# Fitting a nanobody to the helices and loops of NusB

How does one binder satisfy a surface that is oily in one place, acidic next door, and edged with exposed backbone? That is the problem posed by this site on NusB, a transcription antitermination protein from Escherichia coli O81. Covering nonpolar side chains is generally favorable, but each polar group buried along the way needs a partner to replace the water it loses.

Every structure and outcome we discuss is computed, and none is measured.

Here is the target: MKPAARRRARECAVQALYSWQLSQNDIADVEYQFLAEQDVKDVDVLYFRELLAGVATNTAYLDGLMKPYLSRLLEELGQVEKAVLRIALYELSKRSDVPYKVAINEAIELAKSFGAEDSHKFVNGVLDKAAPVIRPNKK

And here is the starting nanobody: EVQLVESGGGVVQPGGSLRLSCAASGFTISTYNMYWYRQAAGIERELIASIEGKGFIFYVDSVKGRFTISRDNSENTMYLQMNSLRAEDTGLYYCTAISASGRPRSPGERYAYWGQGTLVTVSS

Structure prediction before any mutation:
Amino acid sequence: MKPAARRRARECAVQALYSWQLSQNDIADVEYQFLAEQDVKDVDVLYFRELLAGVATNTAYLDGLMKPYLSRLLEELGQVEKAVLRIALYELSKRSDVPYKVAINEAIELAKSFGAEDSHKFVNGVLDKAAPVIRPNKK
Amino acid sequence: EVQLVESGGGVVQPGGSLRLSCAASGFTISTYNMYWYRQAAGIERELIASIEGKGFIFYVDSVKGRFTISRDNSENTMYLQMNSLRAEDTGLYYCTAISASGRPRSPGERYAYWGQGTLVTVSS
């Protein structure tokens, strides 16, 4: 699997999770609809599905990992920022094959690409505190 | 004074259209995620549309295809174009802005703002 194809999978996952977080739809329906409507030639589709399913089935756990480091209620987070953090925390906690620095850097890049102005500073601030707790060896 | 002000509400016949505005003063909407909510009598406030980040838009099923959310950062205003209005669209419409960065950018800015609401009545 190519790093660029995984990056594209993360980008797609932000978009799909945004829709999922705001709707009452099942994650499988969101996934199906996304793949039916989007050109995914350059996307690692298996990794995209992994991210969606992994976040959806571990949502409470992932939210628990970030909550101590939020200066506001979880419900007050923007949905783009919430999706980016959930993906990063899923990778840090559940994907040992994703290096520590890669998970953090990819989250910052997602926030730059998709978030509002300065969203990447917020994402970085949360991960700087949460990531060492999840991976004390920083690998 | 720092605030969000909704306008454009009114009385309209079924099938009609209204355009709501949500004008911000005292802060810049470009660093905020923004939402439209409505509240019918005796019902909890419900999210109906959102606009976040660099073009993420969501609509609840009951308004999809009929309502269009947009914002103009240069006018510091968010809009809701409401077409094909139905009696069940009657309610008090609120806009809100929530800081995407987790902190206000300037002195006097707040983490979140709520408007006072604008009333939409759809009746024959």

Numbering runs sequentially along each chain, not by an antibody scheme. Of the nanobody's three binding loops, CDR1 meets target Glu81 and Glu117, CDR2 lies across target Tyr18, Val80 and Phe114, and CDR3 reaches target Arg72, Glu76 and Asp118. Each variant is built on the best design so far, which we call the baseline, and is compared with it.

## CDR2 and the surface around NusB's Tyr18

As for K54W with F56T, the binder ends up binding worse in the prediction. In the baseline, its Lys54 hydrogen-bonds to the backbone of target Lys112 and Gly115, while its Phe56 nestles among target Val14, Gln15, Tyr18, Val80 and Phe114. The variant cannot be placed reliably on NusB, and either swap could be responsible.

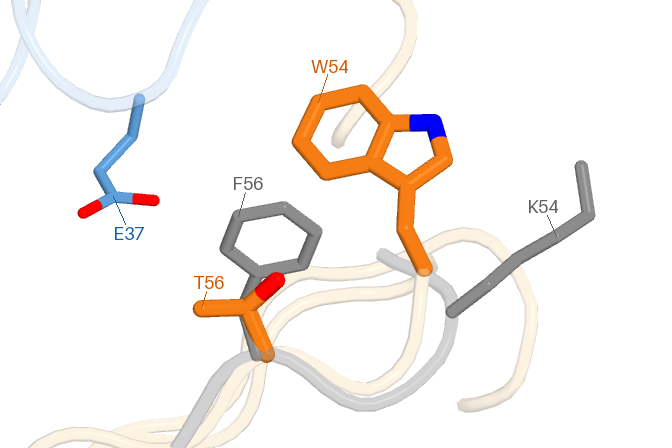
F56T and K54W near target Glu37, with the old binder laid onto the new pose; old side chains are gray, new ones orange and target residues blue. In every panel, a dashed line is a polar contact in that particular model; a bond that most other predictions lack is treated as absent in the text.

Next come F56I, F58L and S99Y, and predicted affinity worsens. The binder gives up two rings that lie against target Tyr18, and gains one at position 99, where serine has no lasting contact. No trustworthy arrangement emerges, so poorer coverage of that tyrosine is only a plausible reason.

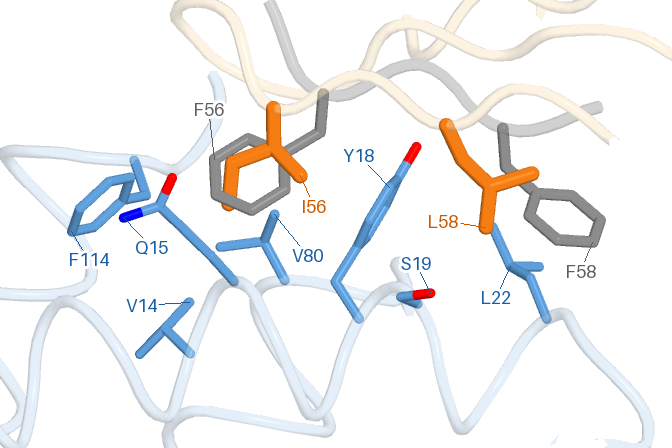
F56I and F58L with target Val14, Gln15, Tyr18, Ser19, Leu22, Val80 and Phe114.

Think of T31N, N33Q and E52T together as neutral for predicted binding. The binder's Glu52 hydrogen-bonds to the backbone of target Gln79 and Val80, whereas threonine merely rests on target Tyr18. The binder's new Asn31 only grazes target Glu117. Its longer Gln33, however, keeps the bond to target Glu81 and reaches the Gln79 backbone, which may compensate. We keep the starting design.

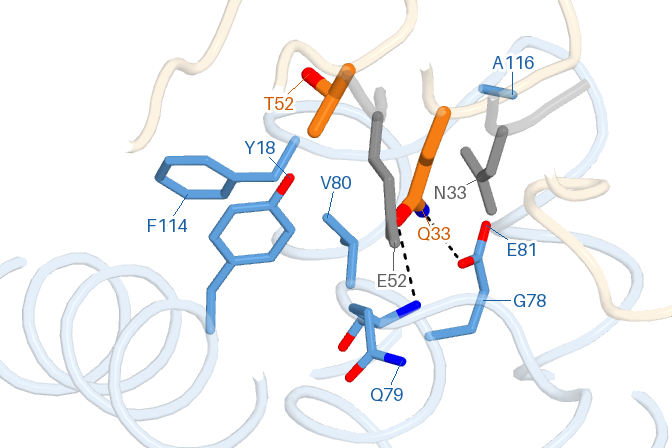
E52T and N33Q with target Tyr18, Gly78, Gln79, Val80 and Glu81.

In the E52R, F56R, F58Y variant, the binder's modelled hold on the target is weaker. One arginine replaces an acceptor of backbone hydrogen bonds with a donor, and the other puts charge where a ring meets largely nonpolar surface. Both seem costly, though we have no dependable geometry to confirm it.

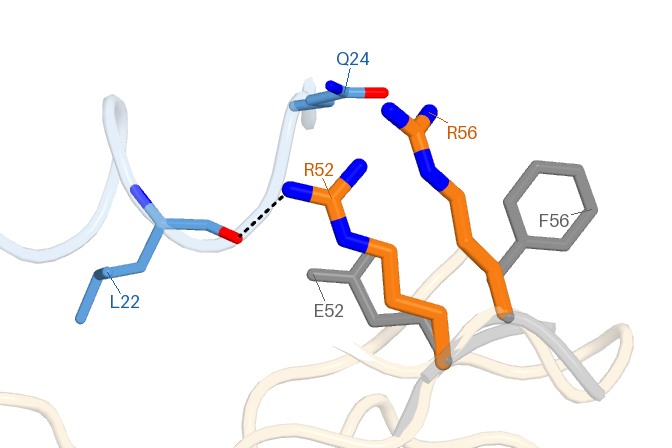
E52R and F56R near target Leu22 and Gln24, with the old binder laid onto the new pose.

With F56V and S99W, the binder ends up with poorer predicted binding. Valine has much less reach than the phenylalanine spanning target Tyr18 and Phe114, and tryptophan adds bulk to CDR3. The docking is uncertain, and we cannot separate the two effects.

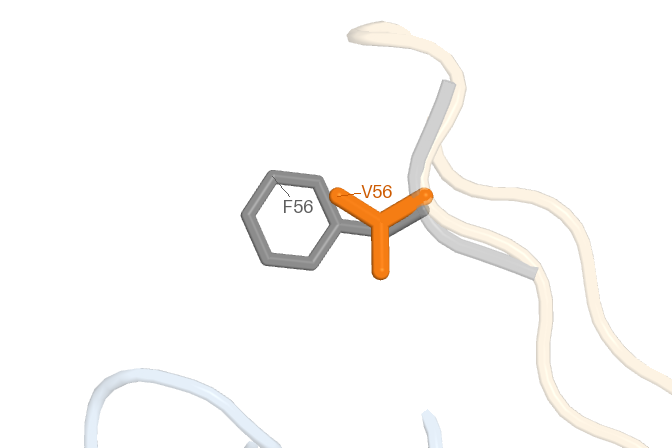
F56V with the old binder laid onto the new pose and no target residue close enough to draw.

Now we try G55R with F56M, and computed affinity improves. The binder's Gly55 has no steady partner, but arginine there hydrogen-bonds to target Ser113 and leans on target Phe114. Flexible, nonpolar methionine keeps the phenylalanine's packing partners, along with the bond from its own backbone to target Tyr18. The added contacts make arginine a tempting explanation, but the credit belongs to the pair. Both swaps enter the baseline.

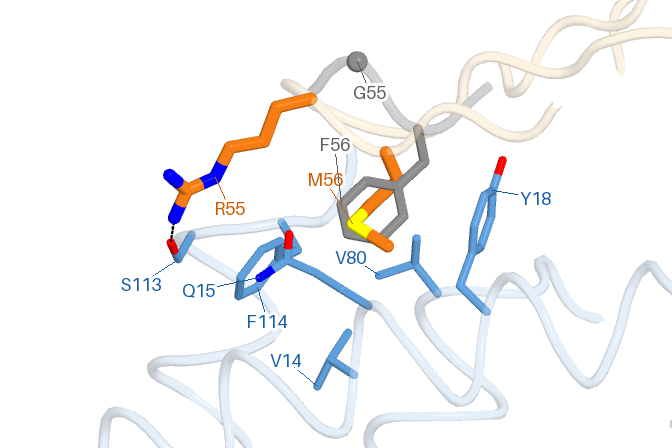
F56M and G55R with target Val14, Gln15, Tyr18, Val80, Ser113 and Phe114.

Think of E52Y, G53L and Y111R as a predicted downgrade. Beyond removing the binder's Glu52 carboxylate, they enlarge a glycine that skims target Phe114 through Ala116, and replace the tyrosine lying against target Arg72 with a positive charge. Crowding and repulsion are reasonable guesses, but the new contacts are unresolved.

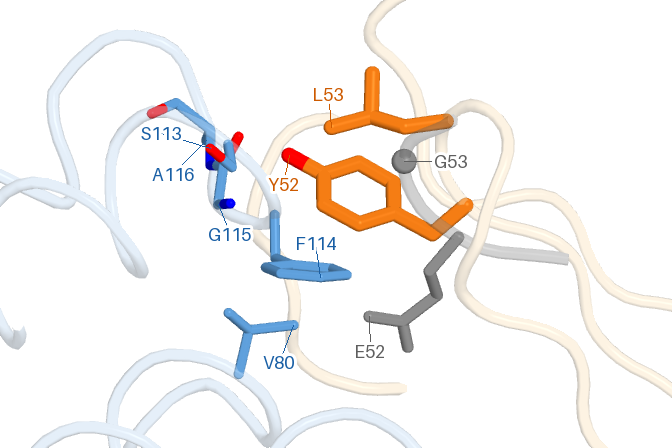
E52Y and G53L near target Val80 and Ser113 through Ala116, with the old binder laid onto the new pose.

In the M56W variant, the predicted hold is far weaker. Here a single swap is responsible. Methionine fits among target Tyr18, Val80 and Phe114, while the tryptophan version finds no convincing seat. Since phenylalanine also fits in the starting design, the likely trouble is the size and shape of the double ring, rather than aromatic character.

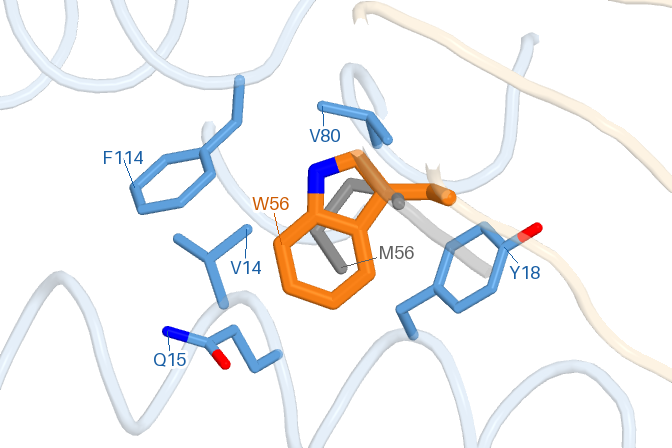
M56W with target Val14, Gln15, Tyr18, Val80 and Phe114.

As for E52I with M56I, the binder is expected to end up binding far worse. Isoleucine cannot make glutamate's hydrogen bonds to the backbone of target Gln79 and Val80, and it is shorter and stiffer than methionine. We get no reliable complex to inspect, but simply offering nonpolar side chains appears insufficient.

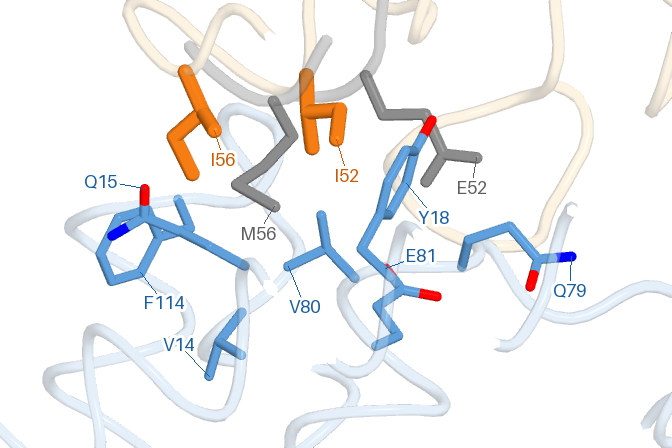
E52I and M56I with target Val14, Gln15, Tyr18, Gln79, Val80, Glu81 and Phe114.

We move to M56T, F58Y and A112L, and predicted affinity is maintained. The binder's Thr56 covers less than methionine, retaining target Tyr18 and Val80, but adds a hydrogen bond to the backbone of target Phe114. Its Tyr58 keeps the phenylalanine's neighbors, and its Leu112, like the alanine, has no steady contact. So a small, branched residue can serve at 56, perhaps because its hydroxyl repays the lost packing. The baseline stands.

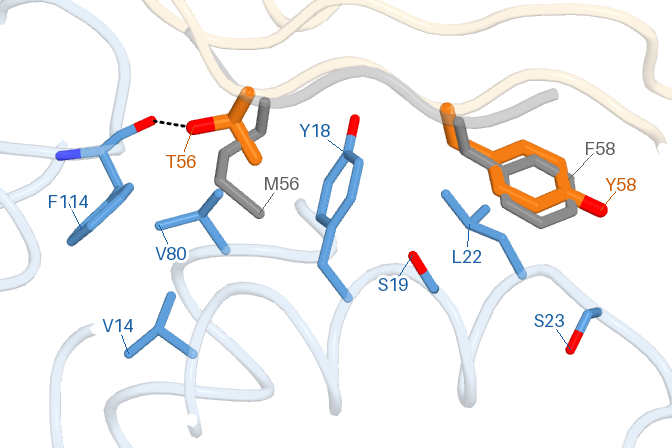
M56T and F58Y with target Val14, Tyr18, Ser19, Leu22, Ser23, Val80 and Phe114.

## CDR3 and the neighborhood of NusB's Arg72

Think of G53M, M56N and Y111H as a large downgrade to modelled binding. The binder's Gly53 gains a side chain close to the target, its Met56 turns polar, and a smaller ring replaces the tyrosine that bonds to the backbone of target Glu76. With no credible placement, we cannot apportion the loss.

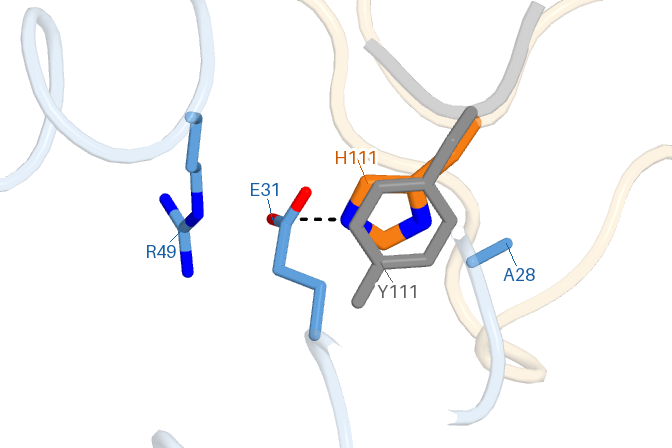
Y111H near target Ala28, Glu31 and Arg49, with the old binder laid onto the new pose.

In the S101A, R103A, P104G variant, the computed hold is far stronger. Where the binder's Ser101 only brushes target Asp118, alanine settles against target Glu81 and Phe122. Binder positions 103 and 104 have no steady contacts beforehand, and afterward Ala103 just grazes target Arg72. The gain comes despite losses that include the salt bridge from binder Arg105 to target Asp118.

Perhaps exchanging proline for glycine lets the loop resettle, while removing an arginine eases repulsion near the target's own. No variant separates these ideas, and all three swaps go forward.

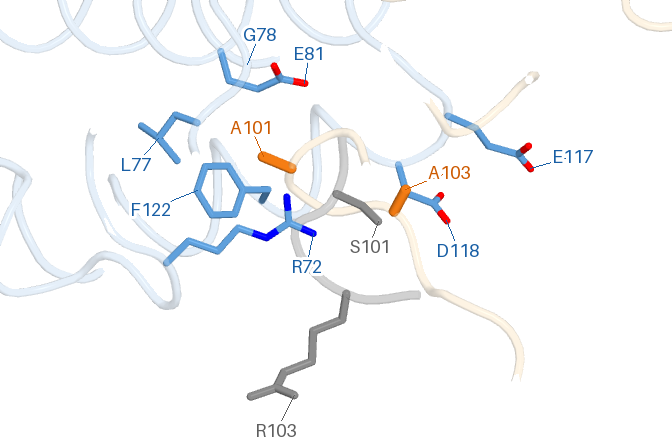
S101A and R103A with target Arg72, Leu77, Gly78, Glu81, Glu117, Asp118 and Phe122.

## The flanks at NusB's Leu22 and Glu117

With S50L, the binder ends up binding slightly better in the model. Serine's hydrogen bond to target Tyr18 gives way to leucine's contact with target Leu22, which the binder's Leu47 relinquishes. Elsewhere, binder Ser30 engages target Glu117, while binder Lys54 lets go of target Gly115. Pairing two leucines suits this nonpolar spot, and the trade-offs may explain why the gain is small. Leu50 joins the baseline.

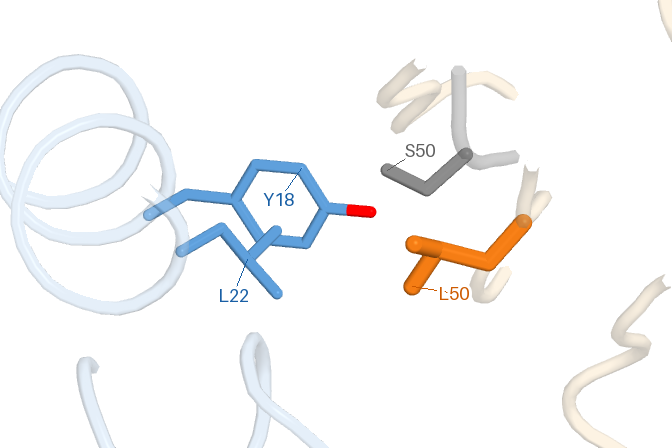
S50L with target Tyr18 and Leu22.

Next is Y32M, and predicted affinity worsens sharply. Both side chains scarcely reach target Ala116. Other contacts shift both ways, with binder Tyr111 no longer resting on target Arg72 and binder Lys54 regaining target Gly115. The contacts do not explain so large a loss; possibly the tyrosine supports the shape of the binder's own loops.

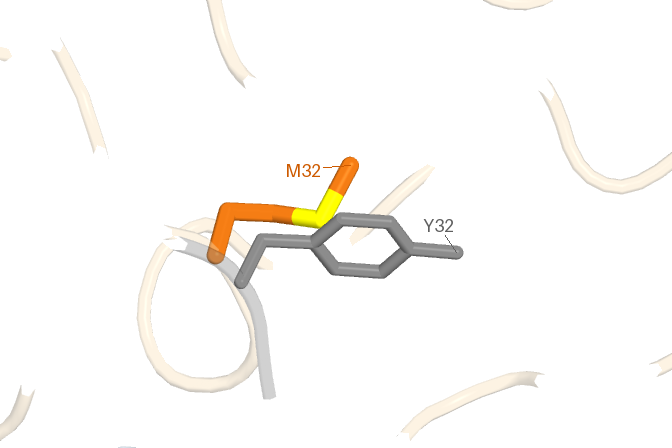
Y32M, with no target residue close enough to draw.

Think of N33H, L50S and F58Y as a neutral set for expected binding. Histidine preserves asparagine's hydrogen bond to target Glu81. Serine trades packing against target Leu22 for its old bond to target Tyr18, while the binder's Tyr58 spreads from that leucine onto target Tyr18 and Ser23. These small changes may cancel, and none is carried forward.

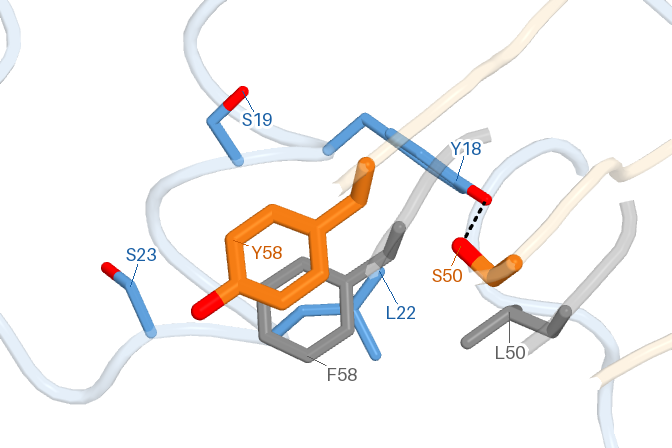
F58Y and L50S with target Tyr18, Ser19, Leu22 and Ser23.

In the M56W, G102T variant, the predicted grip is far weaker, and the complex is poorly defined. Tryptophan again replaces the methionine lodged among target Tyr18, Val80 and Phe114. Its earlier showing could account for this result, so we learn little about replacing the binder's Gly102, which lightly touches target Arg72.

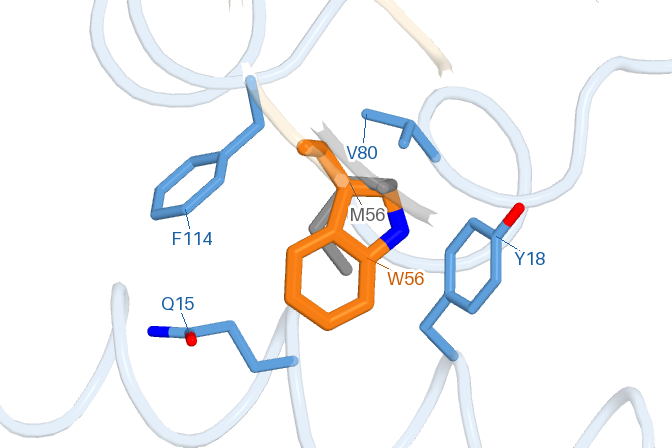
M56W with target Gln15, Tyr18, Val80 and Phe114.

As for T31S with F58Y, the binder is predicted to bind about as well as before. Its Thr31 rests against target Glu117 and Asp118, whereas serine hydrogen-bonds to the latter. Its Tyr58 stays on target Leu22 and adds a bond to that residue's backbone. Such bonds may do little more than replace bonds to water. The baseline is unchanged.

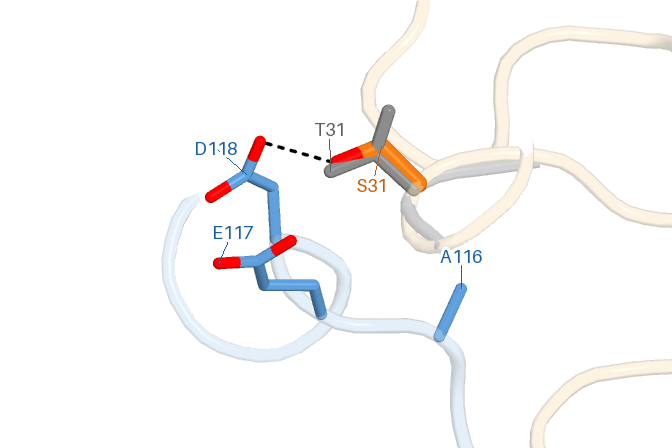
T31S with target Ala116, Glu117 and Asp118.

## The whole interface

The best design carries S50L, G55R, F56M, S101A, R103A and P104G. It is predicted to bind far better than the start, with moderate confidence in the modelled interface.

Here is its sequence: EVQLVESGGGVVQPGGSLRLSCAASGFTISTYNMYWYRQAAGIERELIALIEGKRMIFYVDSVKGRFTISRDNSENTMYLQMNSLRAEDTGLYYCTAISAAGAGRSPGERYAYWGQGTLVTVSS

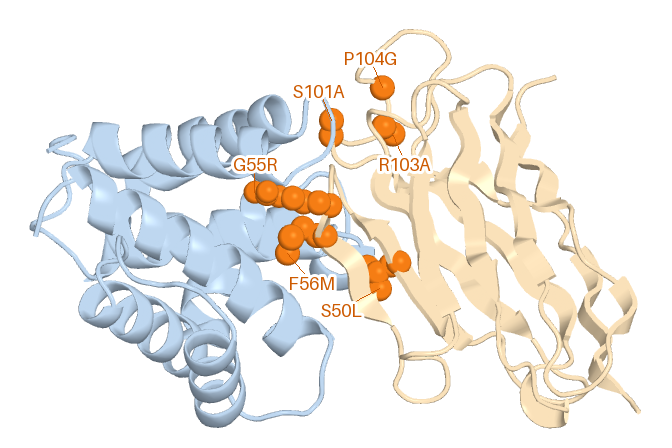
The whole final complex, with the target pale blue, the binder pale orange and the side chains that differ from the start as orange spheres.

So what does NusB want? In CDR2, the predictions favor methionine at 56 against target Tyr18, Val80 and Phe114, paired with arginine at 55, though threonine at 56 is tolerated in one combination. They favor covering target Leu22 with phenylalanine or tyrosine at 58 and, slightly, with leucine at 50. The target's Gln79 backbone and Glu81 appear to want hydrogen-bond partners, supplied here by binder Glu52 and Asn33. In CDR3, the favored set is small, with Ala101, Ala103 and Gly104 taken together, while Tyr111 remains against target Arg72.

The clearest things to avoid in the binder are tryptophan at 56 and methionine in place of Tyr32. Bulk at 53, large or nonpolar replacements at 52, big rings at 99 and the loss of Tyr111 also look unfavorable in the predictions, although we see each only in company with other swaps.